Designing a minibinder against a Sinobacterium polyketide cyclase family protein

A tryptophan on a loop of the target, surrounded by phenylalanines and leucines, marks this binding site. The target is a Sinobacterium polyketide cyclase/dehydrase/lipid transport protein, or possibly one domain of it, and the binder is a helical protein of 93 residues. Every structure and binding outcome here comes from prediction, with nothing measured.

Target sequence: MPILTLSETRIINATPTQVFQTVIGIDHYHRWNPWLKEAKGSVKPGDSVRVKVDLGRDKLEEYNHTILAYKTDKYFAWEDKGWFTFLTKGSRHRYFSLTEEGATHYRVELNLSGLFAGLAQRKFGAALSKGLAAEADALKNYCEAMTSN

Starting binder sequence: DSLAQIKHVIKFLEKLLKKFPDNKDIAKKIEKLRKIAKKYYKEVKEAGGDEDLAKEKMKKLTKILIENMEEFVENPEYGEEMLDELFEMRKEQ

Predicted starting complex, target first:
Amino acid sequence: MPILTLSETRIINATPTQVFQTVIGIDHYHRWNPWLKEAKGSVKPGDSVRVKVDLGRDKLEEYNHTILAYKTDKYFAWEDKGWFTFLTKGSRHRYFSLTEEGATHYRVELNLSGLFAGLAQRKFGAALSKGLAAEADALKNYCEAMTSN
Amino acid sequence: DSLAQIKHVIKFLEKLLKKFPDNKDIAKKIEKLRKIAKKYYKEVKEAGGDEDLAKEKMKKLTKILIENMEEFVENPEYGEEMLDELFEMRKEQ
């Protein structure tokens, strides 16, 4: 019952290996990620990652995810973990491929499904789009800064 | 564990009842759903917490919840209150 997909695409002037390693390097998110301020756990499929999200309040909010897929330099995905997922579930899918110029075609998708997905899109869709775009921009800038050196 | 999930559903429905006046149609529906969820919880507990039975009851409860709450989720006044509570409870896991 997927109802909403938000996505961002960037050409990142870094190799897919560099971009992928940055994305799966969850213990370094605090250095660059404006949306997911901290992440801990294991990136192996079936394992869990706990993330701290900055929603512009006095404190960070924590959310659990289950790793759906890990395909080196090509695909990394996770989904919401918790009792509430039978009512509403979000998943995040990140795709990497090589361009003719040796850069990375990076695409991230956020999928929402379940009974409340439509309402969540109406209420939070703009904020989710901003967060997704901000993260994608920061990833691009961070990876390109490393490559320029 | 499915039995724990039924317990979370009961807690969610109880919190929703606090948000809506008793005389509203949504409150009457939520009370009915809460009673069904409590009945399923009791049946599984009386069966010694059998996971297969809990899974069966949680599946039935999910279907009943979706069928009975969809119209209220589509109403922005009710839906937003329910969504807010769901998001608050997802922080509490």

At the start, the binder's first helix lies against that tryptophan, target Trp83, and its third helix covers target Phe86, Leu115 and Phe116. Its fourth helix runs from target Leu119, Lys123 and Phe124 past Trp83 to Tyr63 and Asp80. Each design makes one or more changes to the reference, meaning the best binder so far, and is compared with it.

Q: What does p.Arg90Met do in the binder's fourth helix?

A: Predicted binding is about the same, so the starting binder remains the reference. Arginine lies against target Tyr63 and Phe84 and forms a salt bridge with target Asp80. Methionine gives up the bridge but still meets both rings, which suggests that a long, flexible side chain can serve here without a charge.

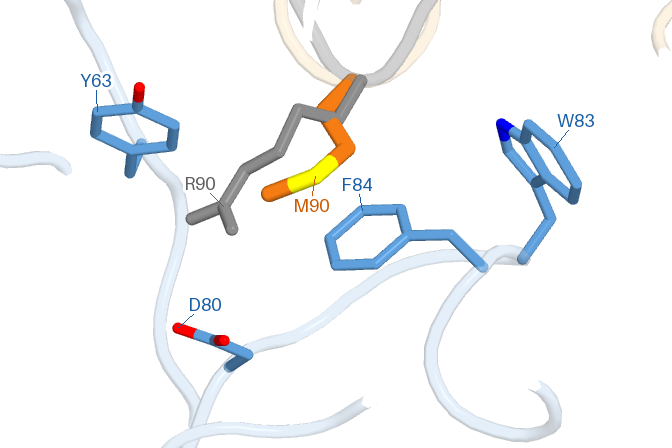
Binder p.Arg90Met near target Tyr63, Asp80, Trp83 and Phe84, with the old side chain in gray, the new one in orange and target residues in blue. Each close-up shows one of several predicted models, with close polar atoms joined by dashes; the description keeps to bonds found in a majority of the models.

Q: How does p.Glu80Tyr/p.Leu86Val/p.Arg90Leu fare, all in the same helix?

A: Predicted binding is weaker, and the changes are dropped. Binder Tyr80 rests on target Leu119 and Lys123, which glutamate only grazed. However, the shorter Val86 largely withdraws from the patch of target Trp83, Leu87 and Phe116, and binder Leu90 keeps the aromatic contacts without the salt bridge. Lost packing at position 86 is a plausible cause, though it is not isolated.

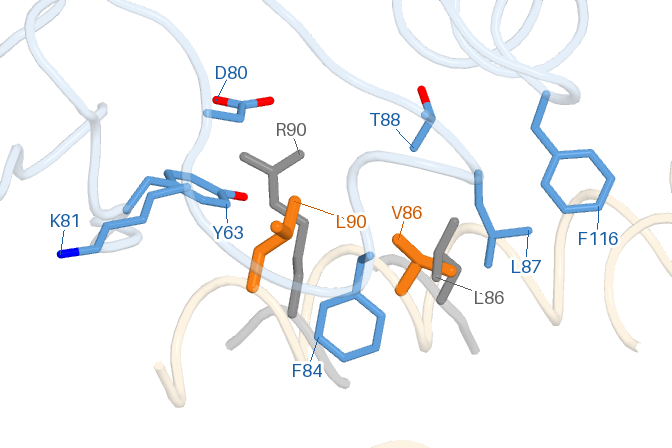
Binder p.Leu86Val/p.Arg90Leu with target Tyr63, Asp80, Lys81, Phe84, Leu87, Thr88 and Phe116.

Q: What follows from p.Phe12Tyr/p.Leu83Asp/p.Leu86Phe?

A: The design is set aside, with much weaker predicted binding. In the first helix, binder residue 12 leaves target Trp83 and Leu87 for Phe116. Binder Leu83 touched target Phe116, Leu119, Lys123 and Phe124, whereas aspartate retains only Leu119. Binder Phe86 extends to target Phe84 and Thr88. A carboxylate on so greasy a surface is probably costly, but any of the changes could contribute.

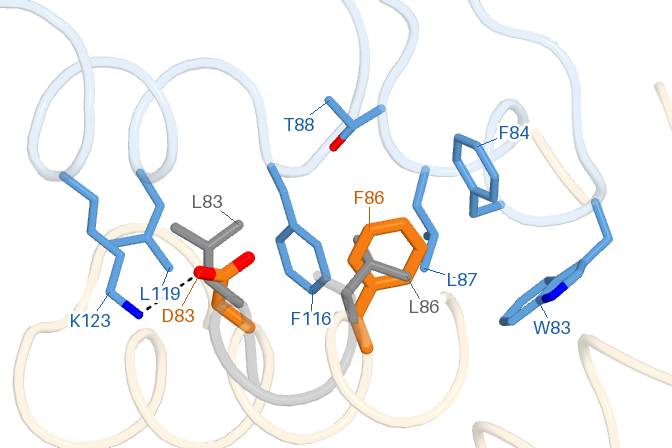
Binder p.Leu83Asp/p.Leu86Phe beside target Trp83, Phe84, Leu87, Thr88, Phe116, Leu119 and Lys123.

Q: Does p.Lys91Arg, late in the fourth helix, make a difference?

A: Predicted binding hardly moves, and the reference stands. Lysine only brushes target Glu61. Arginine forms a salt bridge with it but also approaches the positive target Arg57, so attraction and repulsion may cancel.

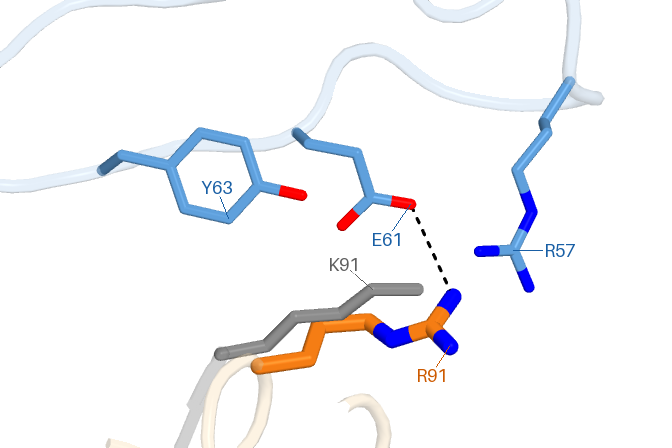
Binder p.Lys91Arg with target Arg57, Glu61 and Tyr63.

Q: What about p.Glu70Tyr/p.Val73Ile/p.Met89Asn, in the third and fourth helices?

A: Binding is predicted to be weaker, so nothing is carried forward. Binder Tyr70 loses glutamate's contact with target Leu115, while Ile73 stays on target Leu115 and Phe116. Binder Asn89 hydrogen-bonds to target Trp83 where methionine packed against it. The whole binder also shifts, with its Val9 and Met58 leaving target Phe86 and its Ile66 arriving there, so no single change can be blamed.

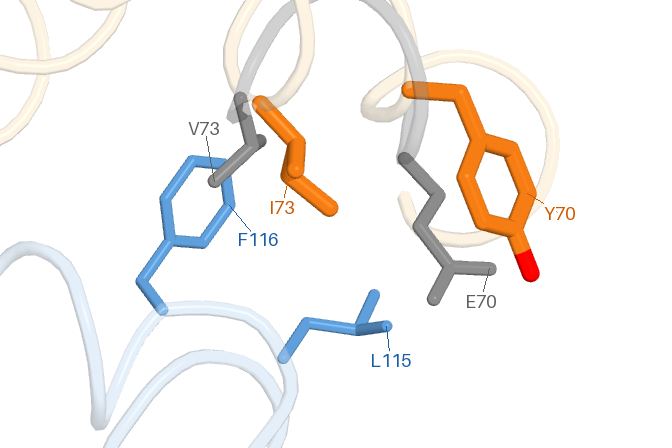
Binder p.Glu70Tyr/p.Val73Ile beside target Leu115 and Phe116.

Q: How does p.Glu80Met/p.Phe87Leu/p.Lys91Arg work out along the fourth helix?

A: Predicted binding is stronger, and this design becomes the reference. Binder Met80 settles against target Leu119, Arg122 and Lys123, where glutamate made little contact. Binder Leu87 meets target Phe124, as phenylalanine did, and Arg91 again sits between target Glu61 and Arg57. Since p.Lys91Arg alone was neutral, the gain probably involves the other changes. Methionine should suit the leucine and the hydrocarbon stems of the basic residues, though its share is unknown.

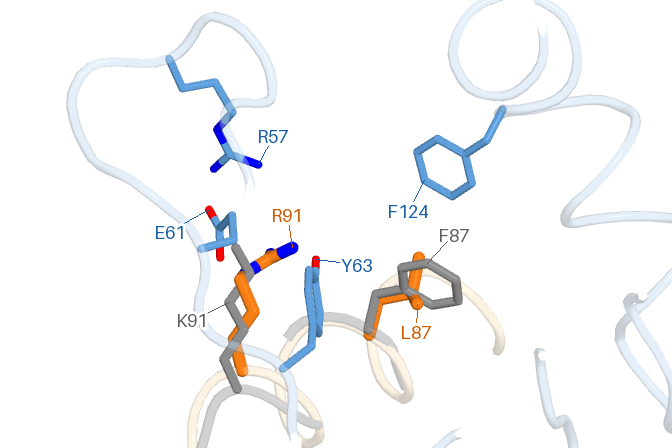
Binder p.Phe87Leu/p.Lys91Arg with target Arg57, Glu61, Tyr63 and Phe124.

Q: What happens with p.Met69Trp/p.Met80Gln/p.Leu86Tyr?

A: Far weaker predicted binding leaves the reference in place. Binder Trp69 finds no steady partner where methionine grazed target Leu115, and Gln80 gives up most of methionine's packing. Binder Tyr86 keeps leucine's partners, adds target Thr88 and hydrogen-bonds to the backbone of target Phe84. Meanwhile binder Gln5 loses its backbone hydrogen bond to target Trp83. Looser packing at position 80 and crowding at 86 may both matter.

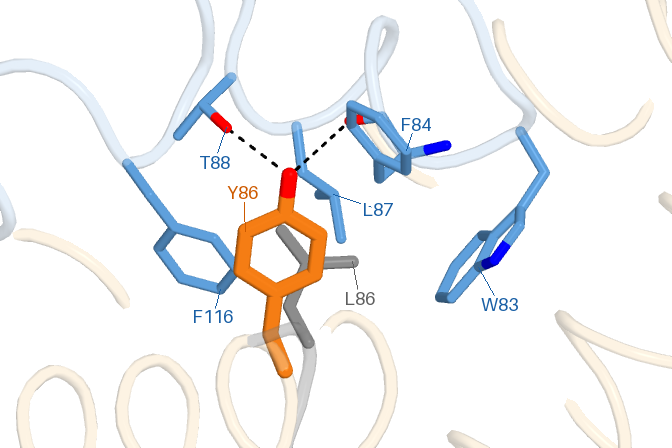
Binder p.Leu86Tyr among target Trp83, Phe84, Leu87, Thr88 and Phe116.

Q: What is the effect of p.Gln5Asp, early in the first helix?

A: It gives stronger predicted binding and joins the reference. Aspartate still touches target Trp83 but lacks glutamine's hydrogen bond to its backbone. Elsewhere, binder Val9 gains contact with target Trp83 and binder Ile66 with target Phe86, while binder Met80 leaves target Arg122. The shorter side chain may let the helices sit more snugly around these rings.

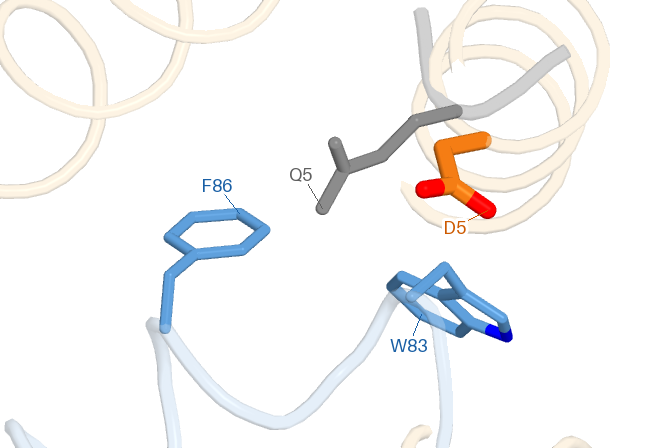
Binder p.Gln5Asp with target Trp83 and Phe86.

Q: And p.Gln93Arg, at the binder's last residue?

A: Predicted binding comes out weaker, and glutamine stays. It lightly touches target Trp83, whereas arginine makes no lasting contact. So small a difference does not explain the result.

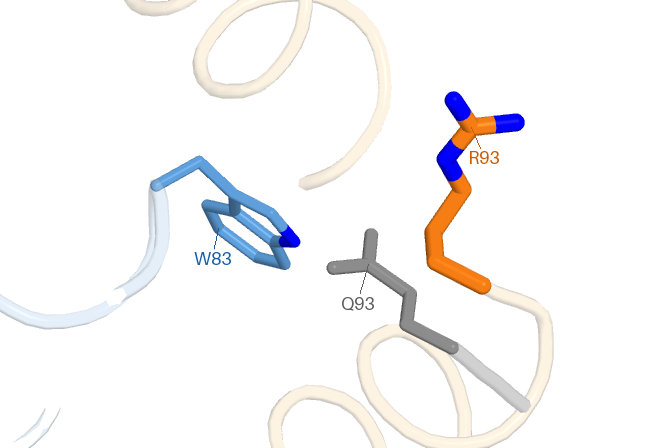
Binder p.Gln93Arg and target Trp83.

Q: What does p.Asp5Glu do, keeping the charge and adding a carbon?

A: The prediction is for weaker binding, so aspartate is retained. Glutamate also touches target Trp83, but the contacts of binder Val9 with that ring and of binder Ile66 with target Phe86 disappear. They were also absent with the similarly long glutamine, which suggests that negative charge is not enough and length matters.

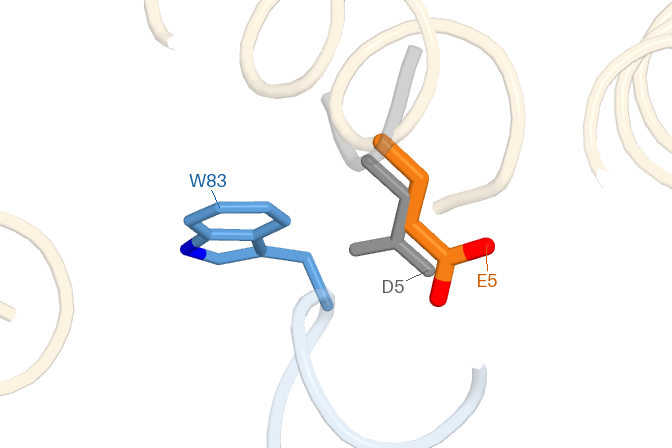
Binder p.Asp5Glu beside target Trp83.

Q: How does p.Thr62Val fare in the third helix?

A: Predicted binding is weaker, and the change is not kept. Valine swaps threonine's hydroxyl for a methyl and still touches target Phe86, but nearby binder Ile66 loses contact with that ring. A subtle shift in packing may be responsible, even though the surface is now more hydrophobic.

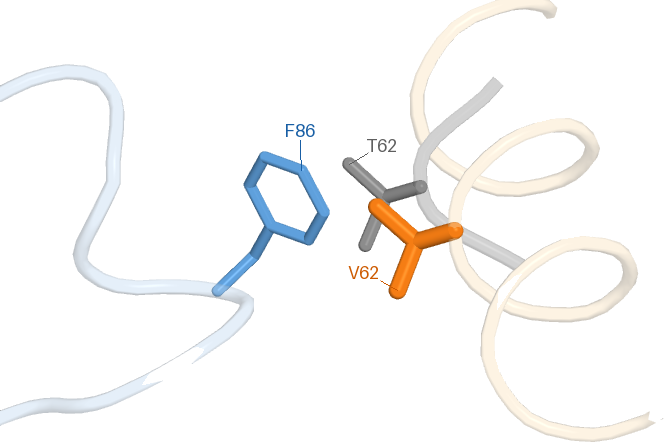
Binder p.Thr62Val against target Phe86.

Q: What comes of p.Met89Ser in the fourth helix?

A: Predicted binding is essentially level, and the reference keeps methionine. The much smaller serine still touches target Trp83, so a long hydrophobic side chain seems unnecessary on this side of the ring.

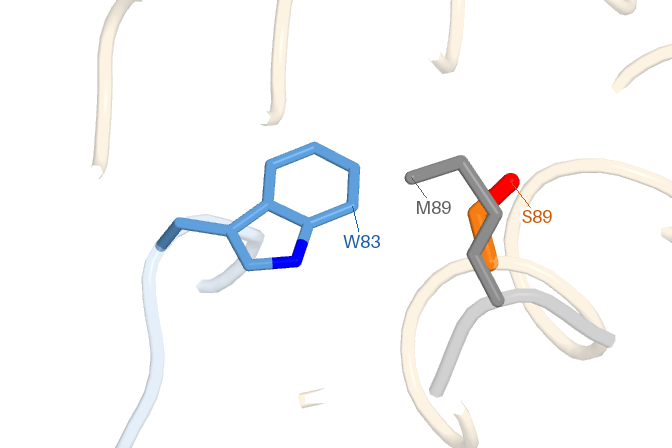
Binder p.Met89Ser next to target Trp83.

Q: What does p.Leu83Phe do in the same helix?

A: With stronger predicted binding, this is the new reference. In the previous one, leucine rests on target Phe116 and Leu119. Phenylalanine keeps both and reaches target Ala120, Lys123 and Phe124 as well. Binder Leu87 also picks up target Lys123, while binder Arg91 stops packing against target Glu61 but has a salt bridge to it. The broad ring probably fills this hydrophobic patch more fully.

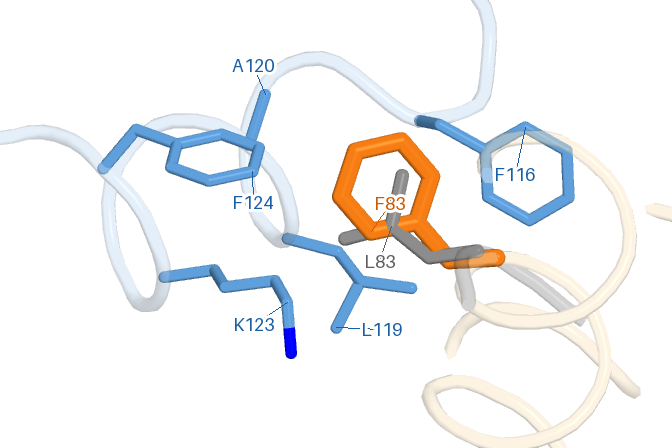
Binder p.Leu83Phe with target Phe116, Leu119, Ala120, Lys123 and Phe124.

Q: How does p.Glu70Ala/p.Leu86Asn/p.Arg91Ala turn out?

A: Binding is weaker in the prediction, and the design is discarded. Binder Ala70 scarcely reaches target Leu115. Polar Asn86 keeps target Phe116 but lets go of Trp83 and Leu87. Binder Ala91 loses arginine's salt bridges to target Asp58 and Glu61, along with its closeness to the positive Arg57 and Lys59. Binder Met80 also leaves target Leu119, and binder Arg90 leaves target Tyr63 and Asp80. The losses are too widespread to assign to one change.

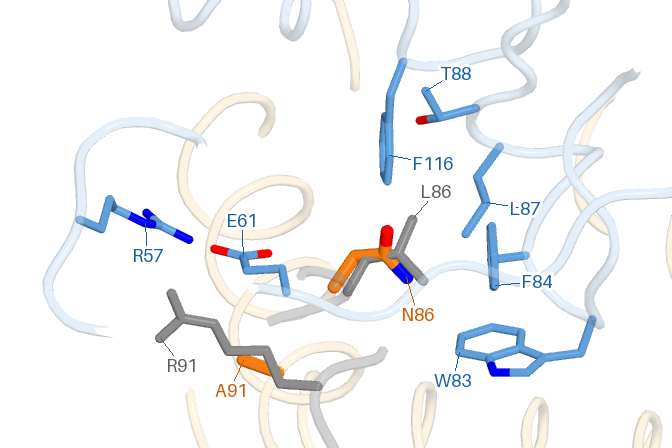
Binder p.Leu86Asn/p.Arg91Ala with target Arg57, Glu61, Trp83, Phe84, Leu87, Thr88 and Phe116.

Q: What does p.Leu86Trp do by itself?

A: Predicted binding is weaker, so leucine remains. Tryptophan keeps target Phe116 but trades Trp83 and Leu87 for Phe84 and Thr88, with a hydrogen bond to the Phe84 backbone. Binder Val9 also parts from target Trp83, and binder Ile66 from target Phe86. The ring appears too bulky for leucine's place. Smaller and larger residues here have all appeared in designs with weaker predicted binding, although only tryptophan is tested alone.

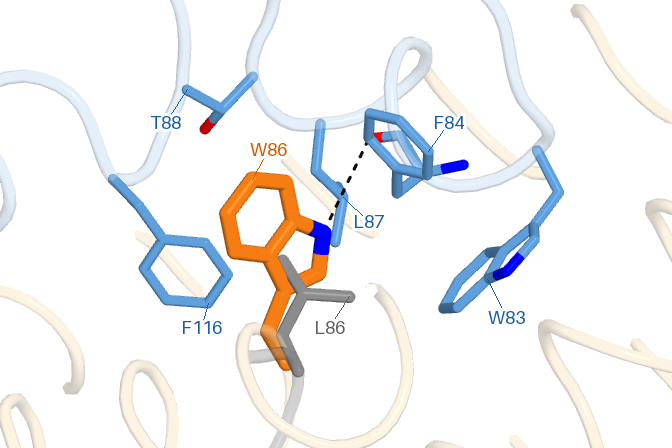
Binder p.Leu86Trp among target Trp83, Phe84, Leu87, Thr88 and Phe116.

Q: What is the result of p.Arg90Phe?

A: Predicted binding is much weaker, and arginine stays. Phenylalanine meets target Tyr63 and Phe84 but cannot form the salt bridge to target Asp80. Binder Val9 and Phe12 come off target Trp83, Phe12 meets target Phe116, and binder Ile66 leaves target Phe86. Methionine lost the same bridge without penalty in the starting binder, so the likelier problem is a rigid ring unsettling the wider interface.

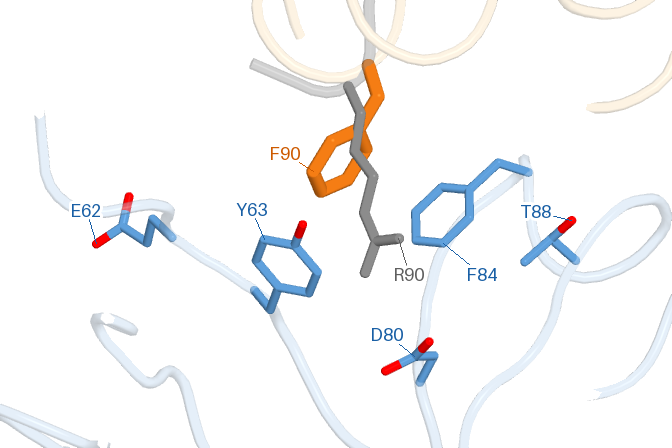
Binder p.Arg90Phe with target Glu62, Tyr63, Asp80, Phe84 and Thr88.

Q: What happens with p.Asp5Lys/p.Phe83Tyr/p.Gln93His?

A: Weaker binding is predicted, and the reference holds. Binder Lys5 still touches target Trp83, Tyr83 keeps all of phenylalanine's partners, and His93 brushes target Trp83 where glutamine brushed target Arg50. As with glutamate at position 5, binder Val9 loses target Trp83 and binder Ile66 loses target Phe86. That points toward the long lysine, though the tyrosine's hydroxyl or the histidine could also play a part.

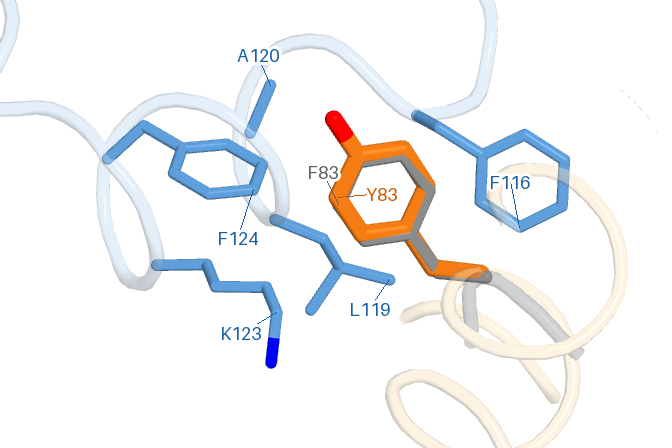
Binder p.Phe83Tyr with target Phe116, Leu119, Ala120, Lys123 and Phe124.

The best design overall is p.Gln5Asp/p.Glu80Met/p.Leu83Phe/p.Phe87Leu/p.Lys91Arg. Its predicted binding is far stronger than the starting binder's, and its interface is modelled with confidence.

Final binder sequence: DSLADIKHVIKFLEKLLKKFPDNKDIAKKIEKLRKIAKKYYKEVKEAGGDEDLAKEKMKKLTKILIENMEEFVENPEYGMEMFDELLEMRREQ

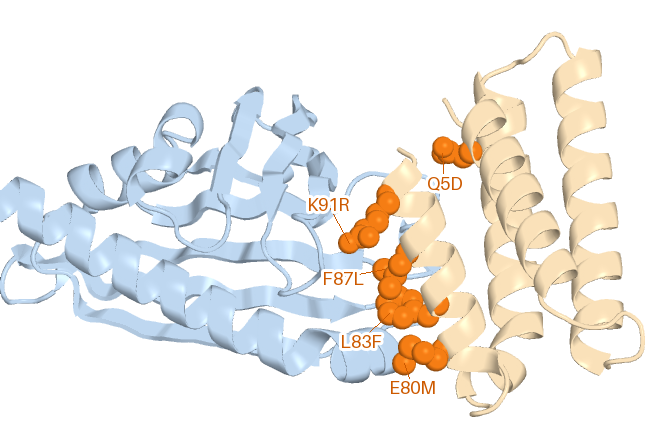
The final complex, with the target in pale blue, the binder in pale orange and the side chains that differ from the start as orange spheres.

The predictions favor closely fitted, mostly hydrophobic packing on this target. Around target Trp83 and Phe86, that means a short aspartate at binder position 5 and threonine at 62, supported by binder Val9, Phe12 and Ile66. On the patch from target Phe116 to Phe124, they favor phenylalanine at binder position 83, with Met80 and Leu87 as flanking residues that were adopted together. Binder position 86 does best with leucine, between target Trp83, Leu87 and Phe116. Binder position 90 suits a long, flexible side chain, arginine or methionine, against target Tyr63 and Phe84. Serine at binder position 89 and either lysine or arginine at 91 appear acceptable.

The predictions argue against longer side chains at binder position 5, valine at 62, tryptophan at 86, phenylalanine at 90 and arginine at 93. Combined changes also cast doubt on aspartate at 83 and on other replacements for Leu86. An added hydrogen bond or salt bridge does not reliably strengthen predicted binding here, so each change is best judged by whether the packing around target Trp83, Phe86 and Phe116 survives it.